# Swapping side chains on a minibinder for a phage transcription accessory protein

The target was the late promoter transcription accessory protein from Caudoviricetes, the tailed phages, possibly represented by a single domain. The site was a mostly helical surface mixing hydrophobic and acidic side chains, which the 88-residue starting minibinder met mainly through its third and fourth helices.

Target sequence: MTLMTEFSKSKTVVSIEIENQKLQDDCSYLEAMIEWADKNNIDVEDIPLLISDVLIAKLKAEQIELNAVKSEKATSTGSLNQWL

Starting binder: EEEEEEEEELEEILEGAGPEAAAKLLKRFRRRRKITKKIRRRIRKALRRYRKKLLNKNNKPPSSTWEEFMLLLKEKLRKLEEAEKKAQ

Computed backbone of the complex, before any changes:
Amino acid sequence: MTLMTEFSKSKTVVSIEIENQKLQDDCSYLEAMIEWADKNNIDVEDIPLLISDVLIAKLKAEQIELNAVKSEKATSTGSLNQWL
Amino acid sequence: EEEEEEEEELEEILEGAGPEAAAKLLKRFRRRRKITKKIRRRIRKALRRYRKKLLNKNNKPPSSTWEEFMLLLKEKLRKLEEAEKKAQ
Repeated sequence: MTLMTEFSKSKTVVSIEIENQKLQDDCSYLEAMIEWADKNNIDVEDIPLLISDVLIAKLKAEQIELNAVKSEKATSTGSLNQWL
Repeated sequence: EEEEEEEEELEEILEGAGPEAAAKLLKRFRRRRKITKKIRRRIRKALRRYRKKLLNKNNKPPSSTWEEFMLLLKEKLRKLEEAEKKAQ
């Protein structure tokens, strides 16, 4: 009798599959992760538990880049002063 | 009406492309639309489950990364719903 979960792929394998999904669909990491989860019958809210830290960093970097294009184009003040 | 505008825009792009390029663009458009509808549905489901977990204090959040991921889902859903309303 098997009590193992259906999901046993390593984080490295999962991350590679998500990278391939992104290339195939020409989409963002977030969209690729959601589509990958759908194909593998994984709940979307569980995705951060299954992917590598490298892929999480790529997701964050891509979302920051996309958000910068959309909304925070202006302002050369404020944020930098906080460091100094 | 908004769907007709999207098809009209696609037709203009296809008009400027050769037959083979037009077929590839149309196939990409249809695939992206189907994927977008699925993604929206999946995000709504994930956010409902997240809200239920927050109401049930027995569940501990796995990490701050998990909370950040849920915020990204909220923003993505907002943008997808806004785009769909414009398409209606």

All structures and binding outcomes here were computed by a model, and none was measured. Each candidate carried one or two swaps in the binder and was compared with the parent sequence, meaning the best design up to that point.

## 1. I39T

Predicted binding was reduced by I39T, and the swap was dropped. In the binder's third helix, Ile39 had rested against the target's Glu31 and Ile34, whereas threonine reached only Ile34. The smaller, more polar side chain probably covered this patch less well in this parent sequence.

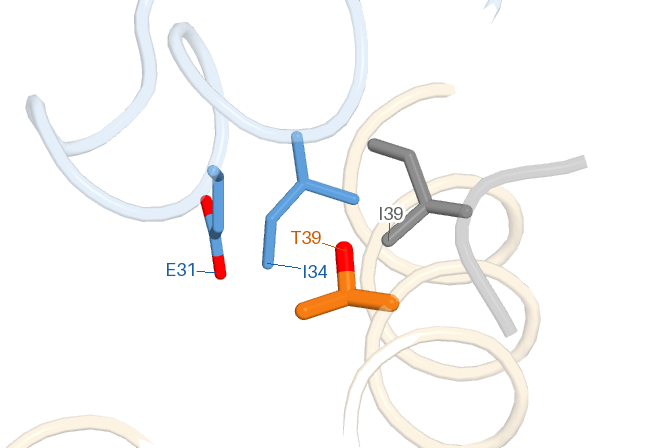
I39T beside target Glu31 and Ile34, with the old side chain gray, the new one orange and target residues blue. These views use one predicted model apiece and draw its polar contacts as dashes; some don't hold up in repeat predictions, and the text doesn't count them.

## 2. W66Q+L72I

W66Q+L72I ranked higher and became the parent sequence. Both swaps lay in the fourth helix. Gln66 kept tryptophan's hydrogen bond to the backbone of target Glu45 but gave up packing against Pro48. Ile72 retained leucine's contacts with target Leu59 and Gln63 and added Leu30. Its branched shape may have suited that hydrophobic surface, although neither swap was tested alone.

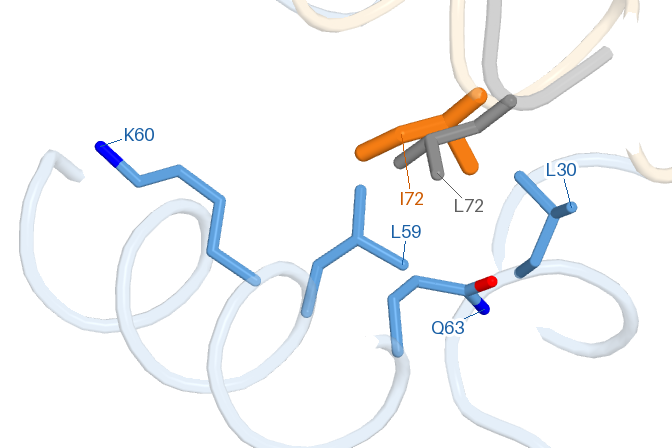
L72I among target Leu30, Leu59, Lys60 and Gln63.

## 3. A17M

With A17M, predicted binding was unchanged, so the parent sequence stayed. Neither alanine nor methionine at this loop position touched the target consistently, leaving the extra hydrophobic bulk without a partner. Elsewhere, binder Leu54 met target Leu80 with no evident benefit.

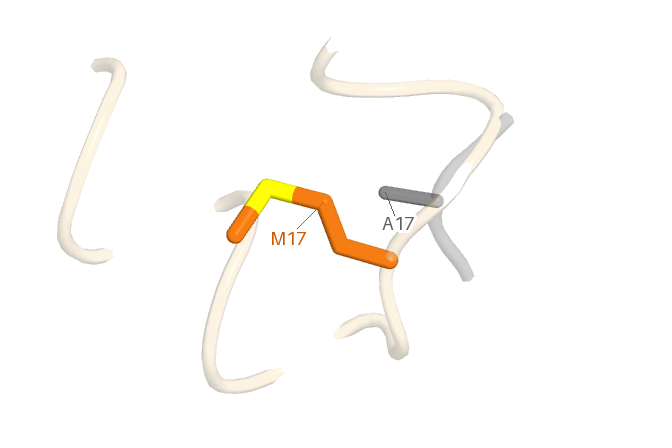
A17M, with the old binder laid onto the new pose and no target residue near enough to draw.

## 4. K76R

The K76R candidate ranked about level with the parent sequence and was set aside. In the fourth helix, Lys76 had packed against target Leu30 and formed a salt bridge with Glu31. Arginine preserved the charge and the packing but lost the bridge. A new contact between binder Ile72 and target Lys60 may have compensated.

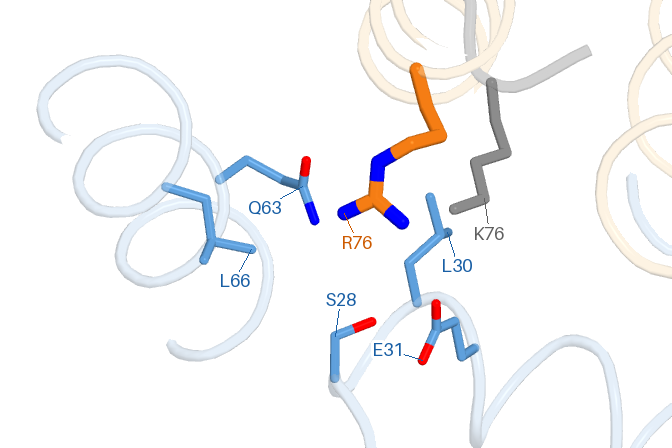
K76R near target Ser28, Leu30, Glu31, Gln63 and Leu66.

## 5. I39T+K79M

I39T+K79M was expected to enhance affinity, and both swaps were carried forward. This time Thr39 kept both of isoleucine's target partners, Glu31 and Ile34. In the fourth helix, Lys79 had hydrogen-bonded to target Asn67 but sat close to the similarly charged Lys70, while neutral methionine only grazed the two.

Relief of that repulsion was a plausible explanation, especially as I39T alone had ranked lower. However, the parent sequence had changed since then, and K79M was never isolated. Elsewhere, binder Lys53 gained a salt bridge to target Glu45, and binder Lys76 lost its bridge to Glu31.

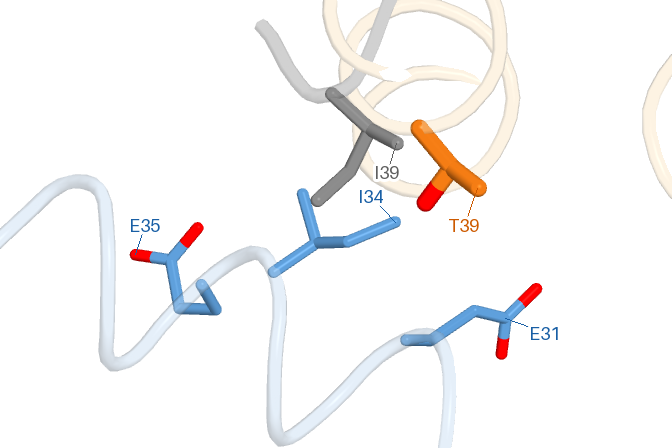
I39T beside target Glu31, Ile34 and Glu35.

## 6. T65E

T65E made no appreciable difference to predicted binding and was not kept. Threonine and glutamate in this fourth-helix position both only brushed target Pro48 and Ile56. The added charge found no partner, but such a peripheral position apparently tolerated it.

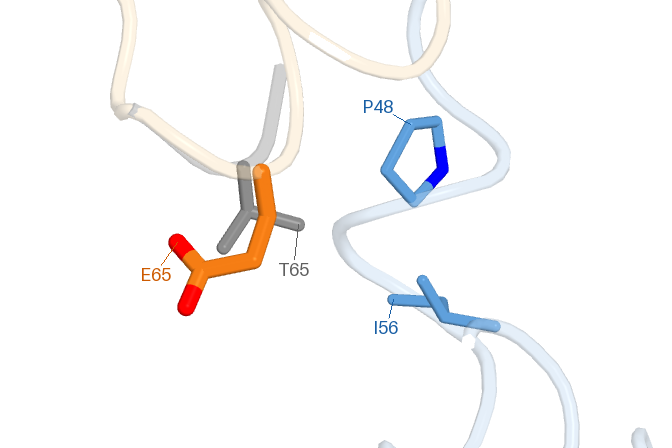
T65E near target Pro48 and Ile56.

## 7. K53Y+L54I

Predicted binding held steady with K53Y+L54I, leaving the parent sequence in place. In the third helix, Tyr53 gave up lysine's salt bridge with target Glu45 and found no lasting replacement. Ile54 packed against target Leu80 and Trp83, where leucine had lacked a consistent contact, and binder Leu55 reached target Leu84. The hydrophobic gains may have offset the lost charge pair.

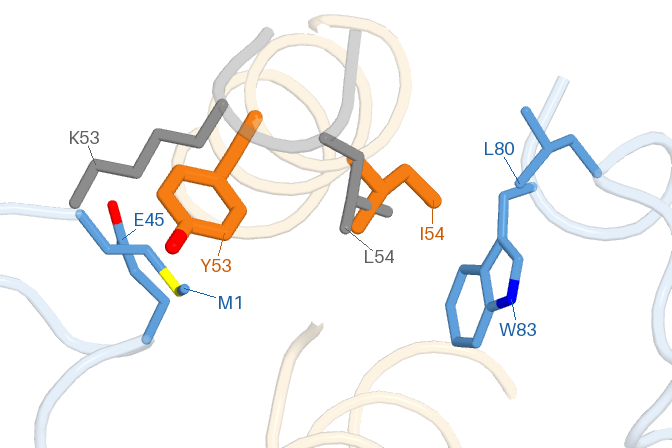
K53Y+L54I with target Met1, Glu45, Leu80 and Trp83.

## 8. I43H+L71I

I43H+L71I ranked far lower and was discarded. The model could not place this candidate reliably, so its contacts were unknown. Ile43, in the third helix, had packed against target Ile34, while Leu71, in the fourth, had no regular partner. Putting a polar histidine ring into a hydrophobic contact was the likelier cause, but a contribution from L71I could not be excluded.

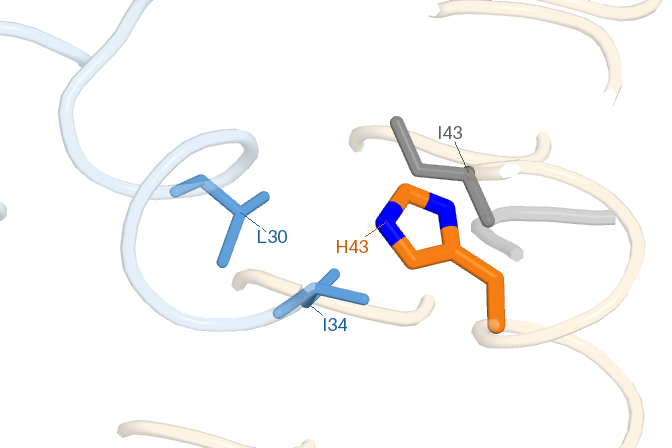
I43H near target Leu30 and Ile34.

## 9. I35T+K76E

I35T+K76E was expected to reduce affinity, and neither swap was retained. In the loop before the third helix, Thr35 lost isoleucine's contact with target Glu31. Glu76 still touched target Leu30 but brought a negative charge close to that same Glu31. Salt bridges also disappeared between binder Arg32 and target Glu31, and between binder Lys38 and target Glu35 and Asp38. Both lost packing and repulsion could have contributed.

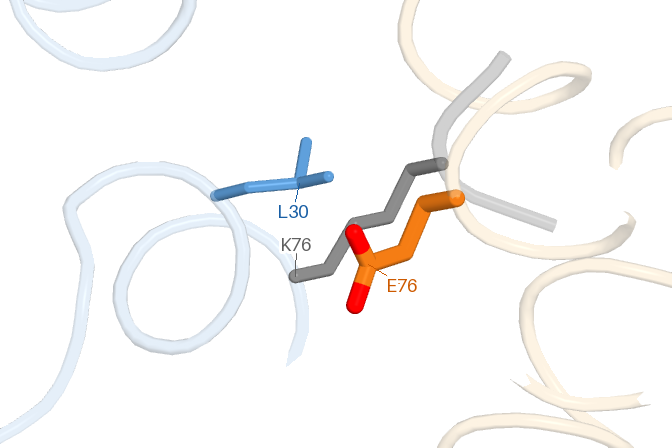
K76E beside target Leu30.

## 10. A46M

Predicted binding fell sharply with A46M, so alanine stayed. Ala46, in the third helix, had sat against target Val44. Methionine touched Ile34 as well, but the binder shifted: its Lys38 lost a salt bridge to target Asp38, and its Arg42 lost contact with target Val44 and the Ile42 backbone. New salt bridges formed without rescuing the result. The long side chain probably needed more room than this snug spot offered.

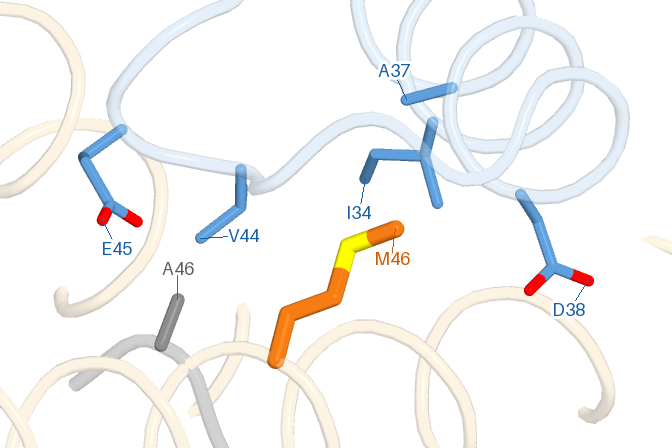
A46M among target Ile34, Ala37, Asp38, Val44 and Glu45.

## 11. K38I+L55E

The K38I+L55E candidate ranked lower and went no further. Both swaps were in the third helix. Lys38 had formed salt bridges with target Glu35 and Asp38, which uncharged isoleucine could not replace. Position 55 had no persistent contact before or after. The lost bridges offered the simpler explanation, though the swaps were not separated.

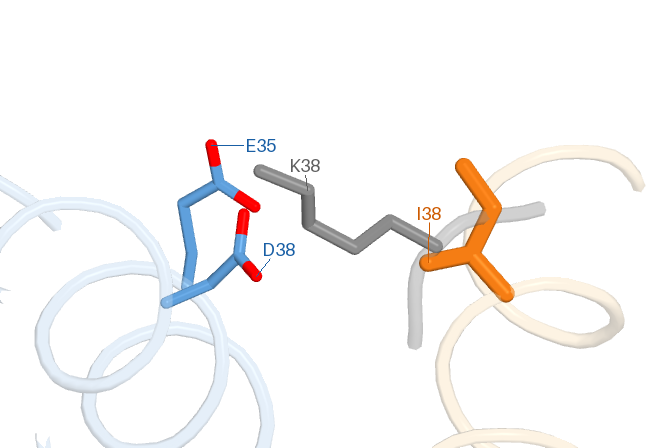
K38I facing target Glu35 and Asp38.

## 12. L54N

L54N reduced predicted binding and was rejected. Neither residue at this third-helix position made a steady target contact, so the contacts did not explain the loss. Asparagine supports helices less well than leucine, and it may also have been a poorer neighbor for the target's hydrophobic Leu80 and Trp83.

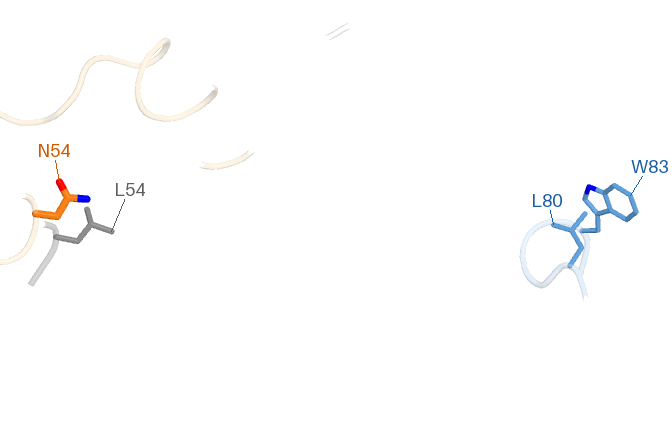
L54N near target Leu80 and Trp83.

## 13. F69D

F69D was expected to reduce affinity greatly, and the parent sequence was retained. From the fourth helix, Phe69 had nestled among target Leu30, Val44, Ile47, Pro48 and Leu59. With aspartate, no trustworthy bound arrangement emerged. A short, charged side chain would leave this hydrophobic pocket unfilled and be costly to bury, which suggested that the ring was a central anchor.

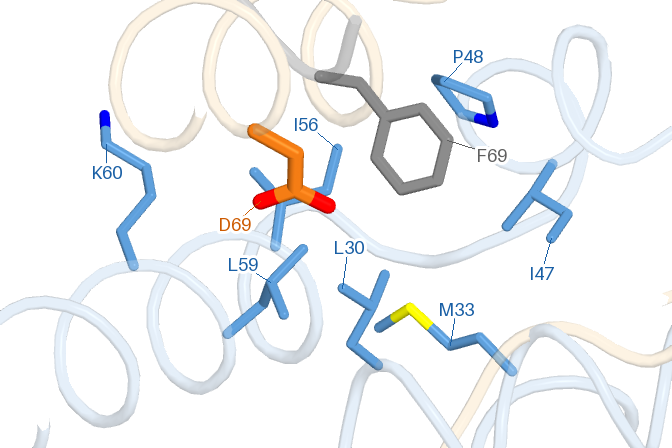
F69D laid onto the earlier design's pose, amid target Leu30, Met33, Ile47, Pro48, Ile56, Leu59 and Lys60.

## 14. K76R

Predicted binding improved with K76R, and this candidate became the parent sequence. Lys76 had touched only target Leu30. Arginine kept that contact, added Ala68 and Val69, and hydrogen-bonded to the Ala68 backbone, a reach suited to its longer side chain and broad tip. Binder Arg31 also gained a salt bridge to target Asp26, although binder Arg32 lost its bridge to Glu31.

The same swap had been neutral in candidate 4, before I39T+K79M. Now lysine had no salt bridge to forfeit and arginine found new partners, which may explain the difference.

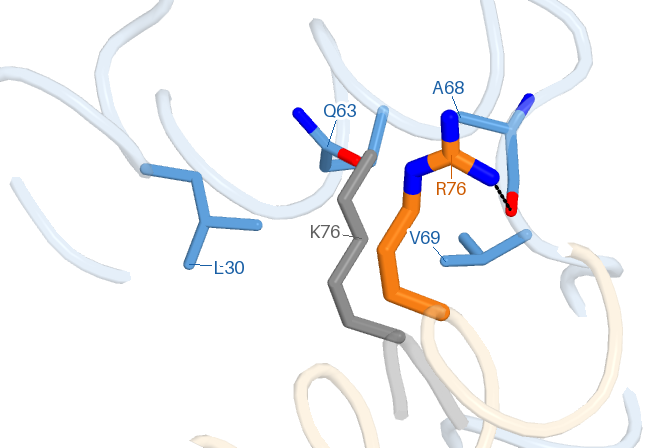
K76R with target Leu30, Gln63, Ala68 and Val69.

## 15. I13E

I13E left predicted binding essentially unchanged and was not adopted. This first-helix position had no stable target contact as either isoleucine or glutamate, probably explaining why so different a side chain was tolerated. Contacts gained elsewhere, including binder Arg51 against target Trp83, brought no clear advantage.

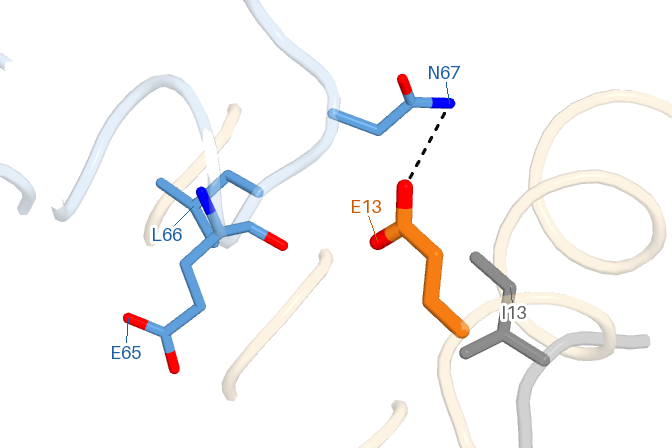
I13E near target Glu65, Leu66 and Asn67, with the old binder laid onto the new pose.

## 16. R33M+R42N

R33M+R42N ranked about the same as the parent sequence, which was kept. In the second helix, Met33 lost arginine's hydrogen bonds to the backbone of target Leu66 and Asn67. In the third, Asn42 still touched target Ile34 but lost Val44 and the salt bridge to Asp38. The binder shifted, bringing its Phe69 against target Leu30 and its Ile72 against Gln63. That repacking may have compensated, though the contacts did not fully explain the tolerance.

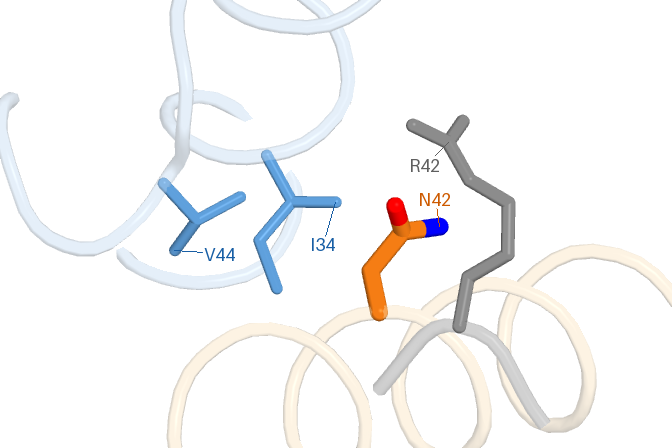
R42N near target Ile34 and Val44, with the old binder laid onto the new pose.

## The best design and what the target favored

Candidate 14, carrying I39T+W66Q+L72I+K76R+K79M, was the best overall. It ranked far higher than the starting binder, and its interface was predicted with confidence.

Final binder: EEEEEEEEELEEILEGAGPEAAAKLLKRFRRRRKITKKTRRRIRKALRRYRKKLLNKNNKPPSSTQEEFMLILKERLRMLEEAEKKAQ

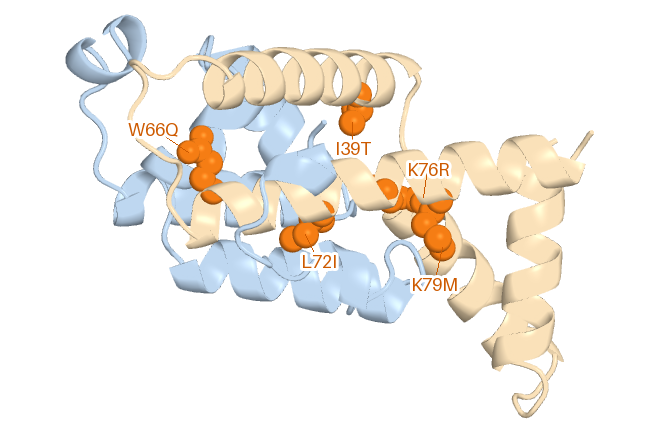
The final complex, with the target pale blue, the binder pale orange and side chains changed from the start as orange spheres.

The predictions favored a closely fitted hydrophobic center: a large nonpolar side chain like binder Phe69 against target Val44, Ile47, Pro48 and Leu59, supported by binder Ile72. Binder position 43 appeared to need a hydrophobic residue against target Ile34, and position 46 a small one against Val44. Binder position 54 did better as leucine than asparagine and ultimately packed against target Leu80 and Trp83.

Around that center, positive binder residues complemented the target's acids, with Lys38 facing Asp38 and Arg49 facing Asp43 and Glu45, although bridges from binder Arg42 and Lys53 could be traded away in paired swaps. Arg76 was favored once it reached target Ala68 and Val69, and an uncharged binder position 79 plausibly suited nearby target Lys70.

The changes to avoid were charge at binder position 69, bulk at 46 and asparagine at 54. On the less certain evidence of paired swaps, the predictions also disfavored histidine at 43, an acid at 76 and removal of the positive charge at 38.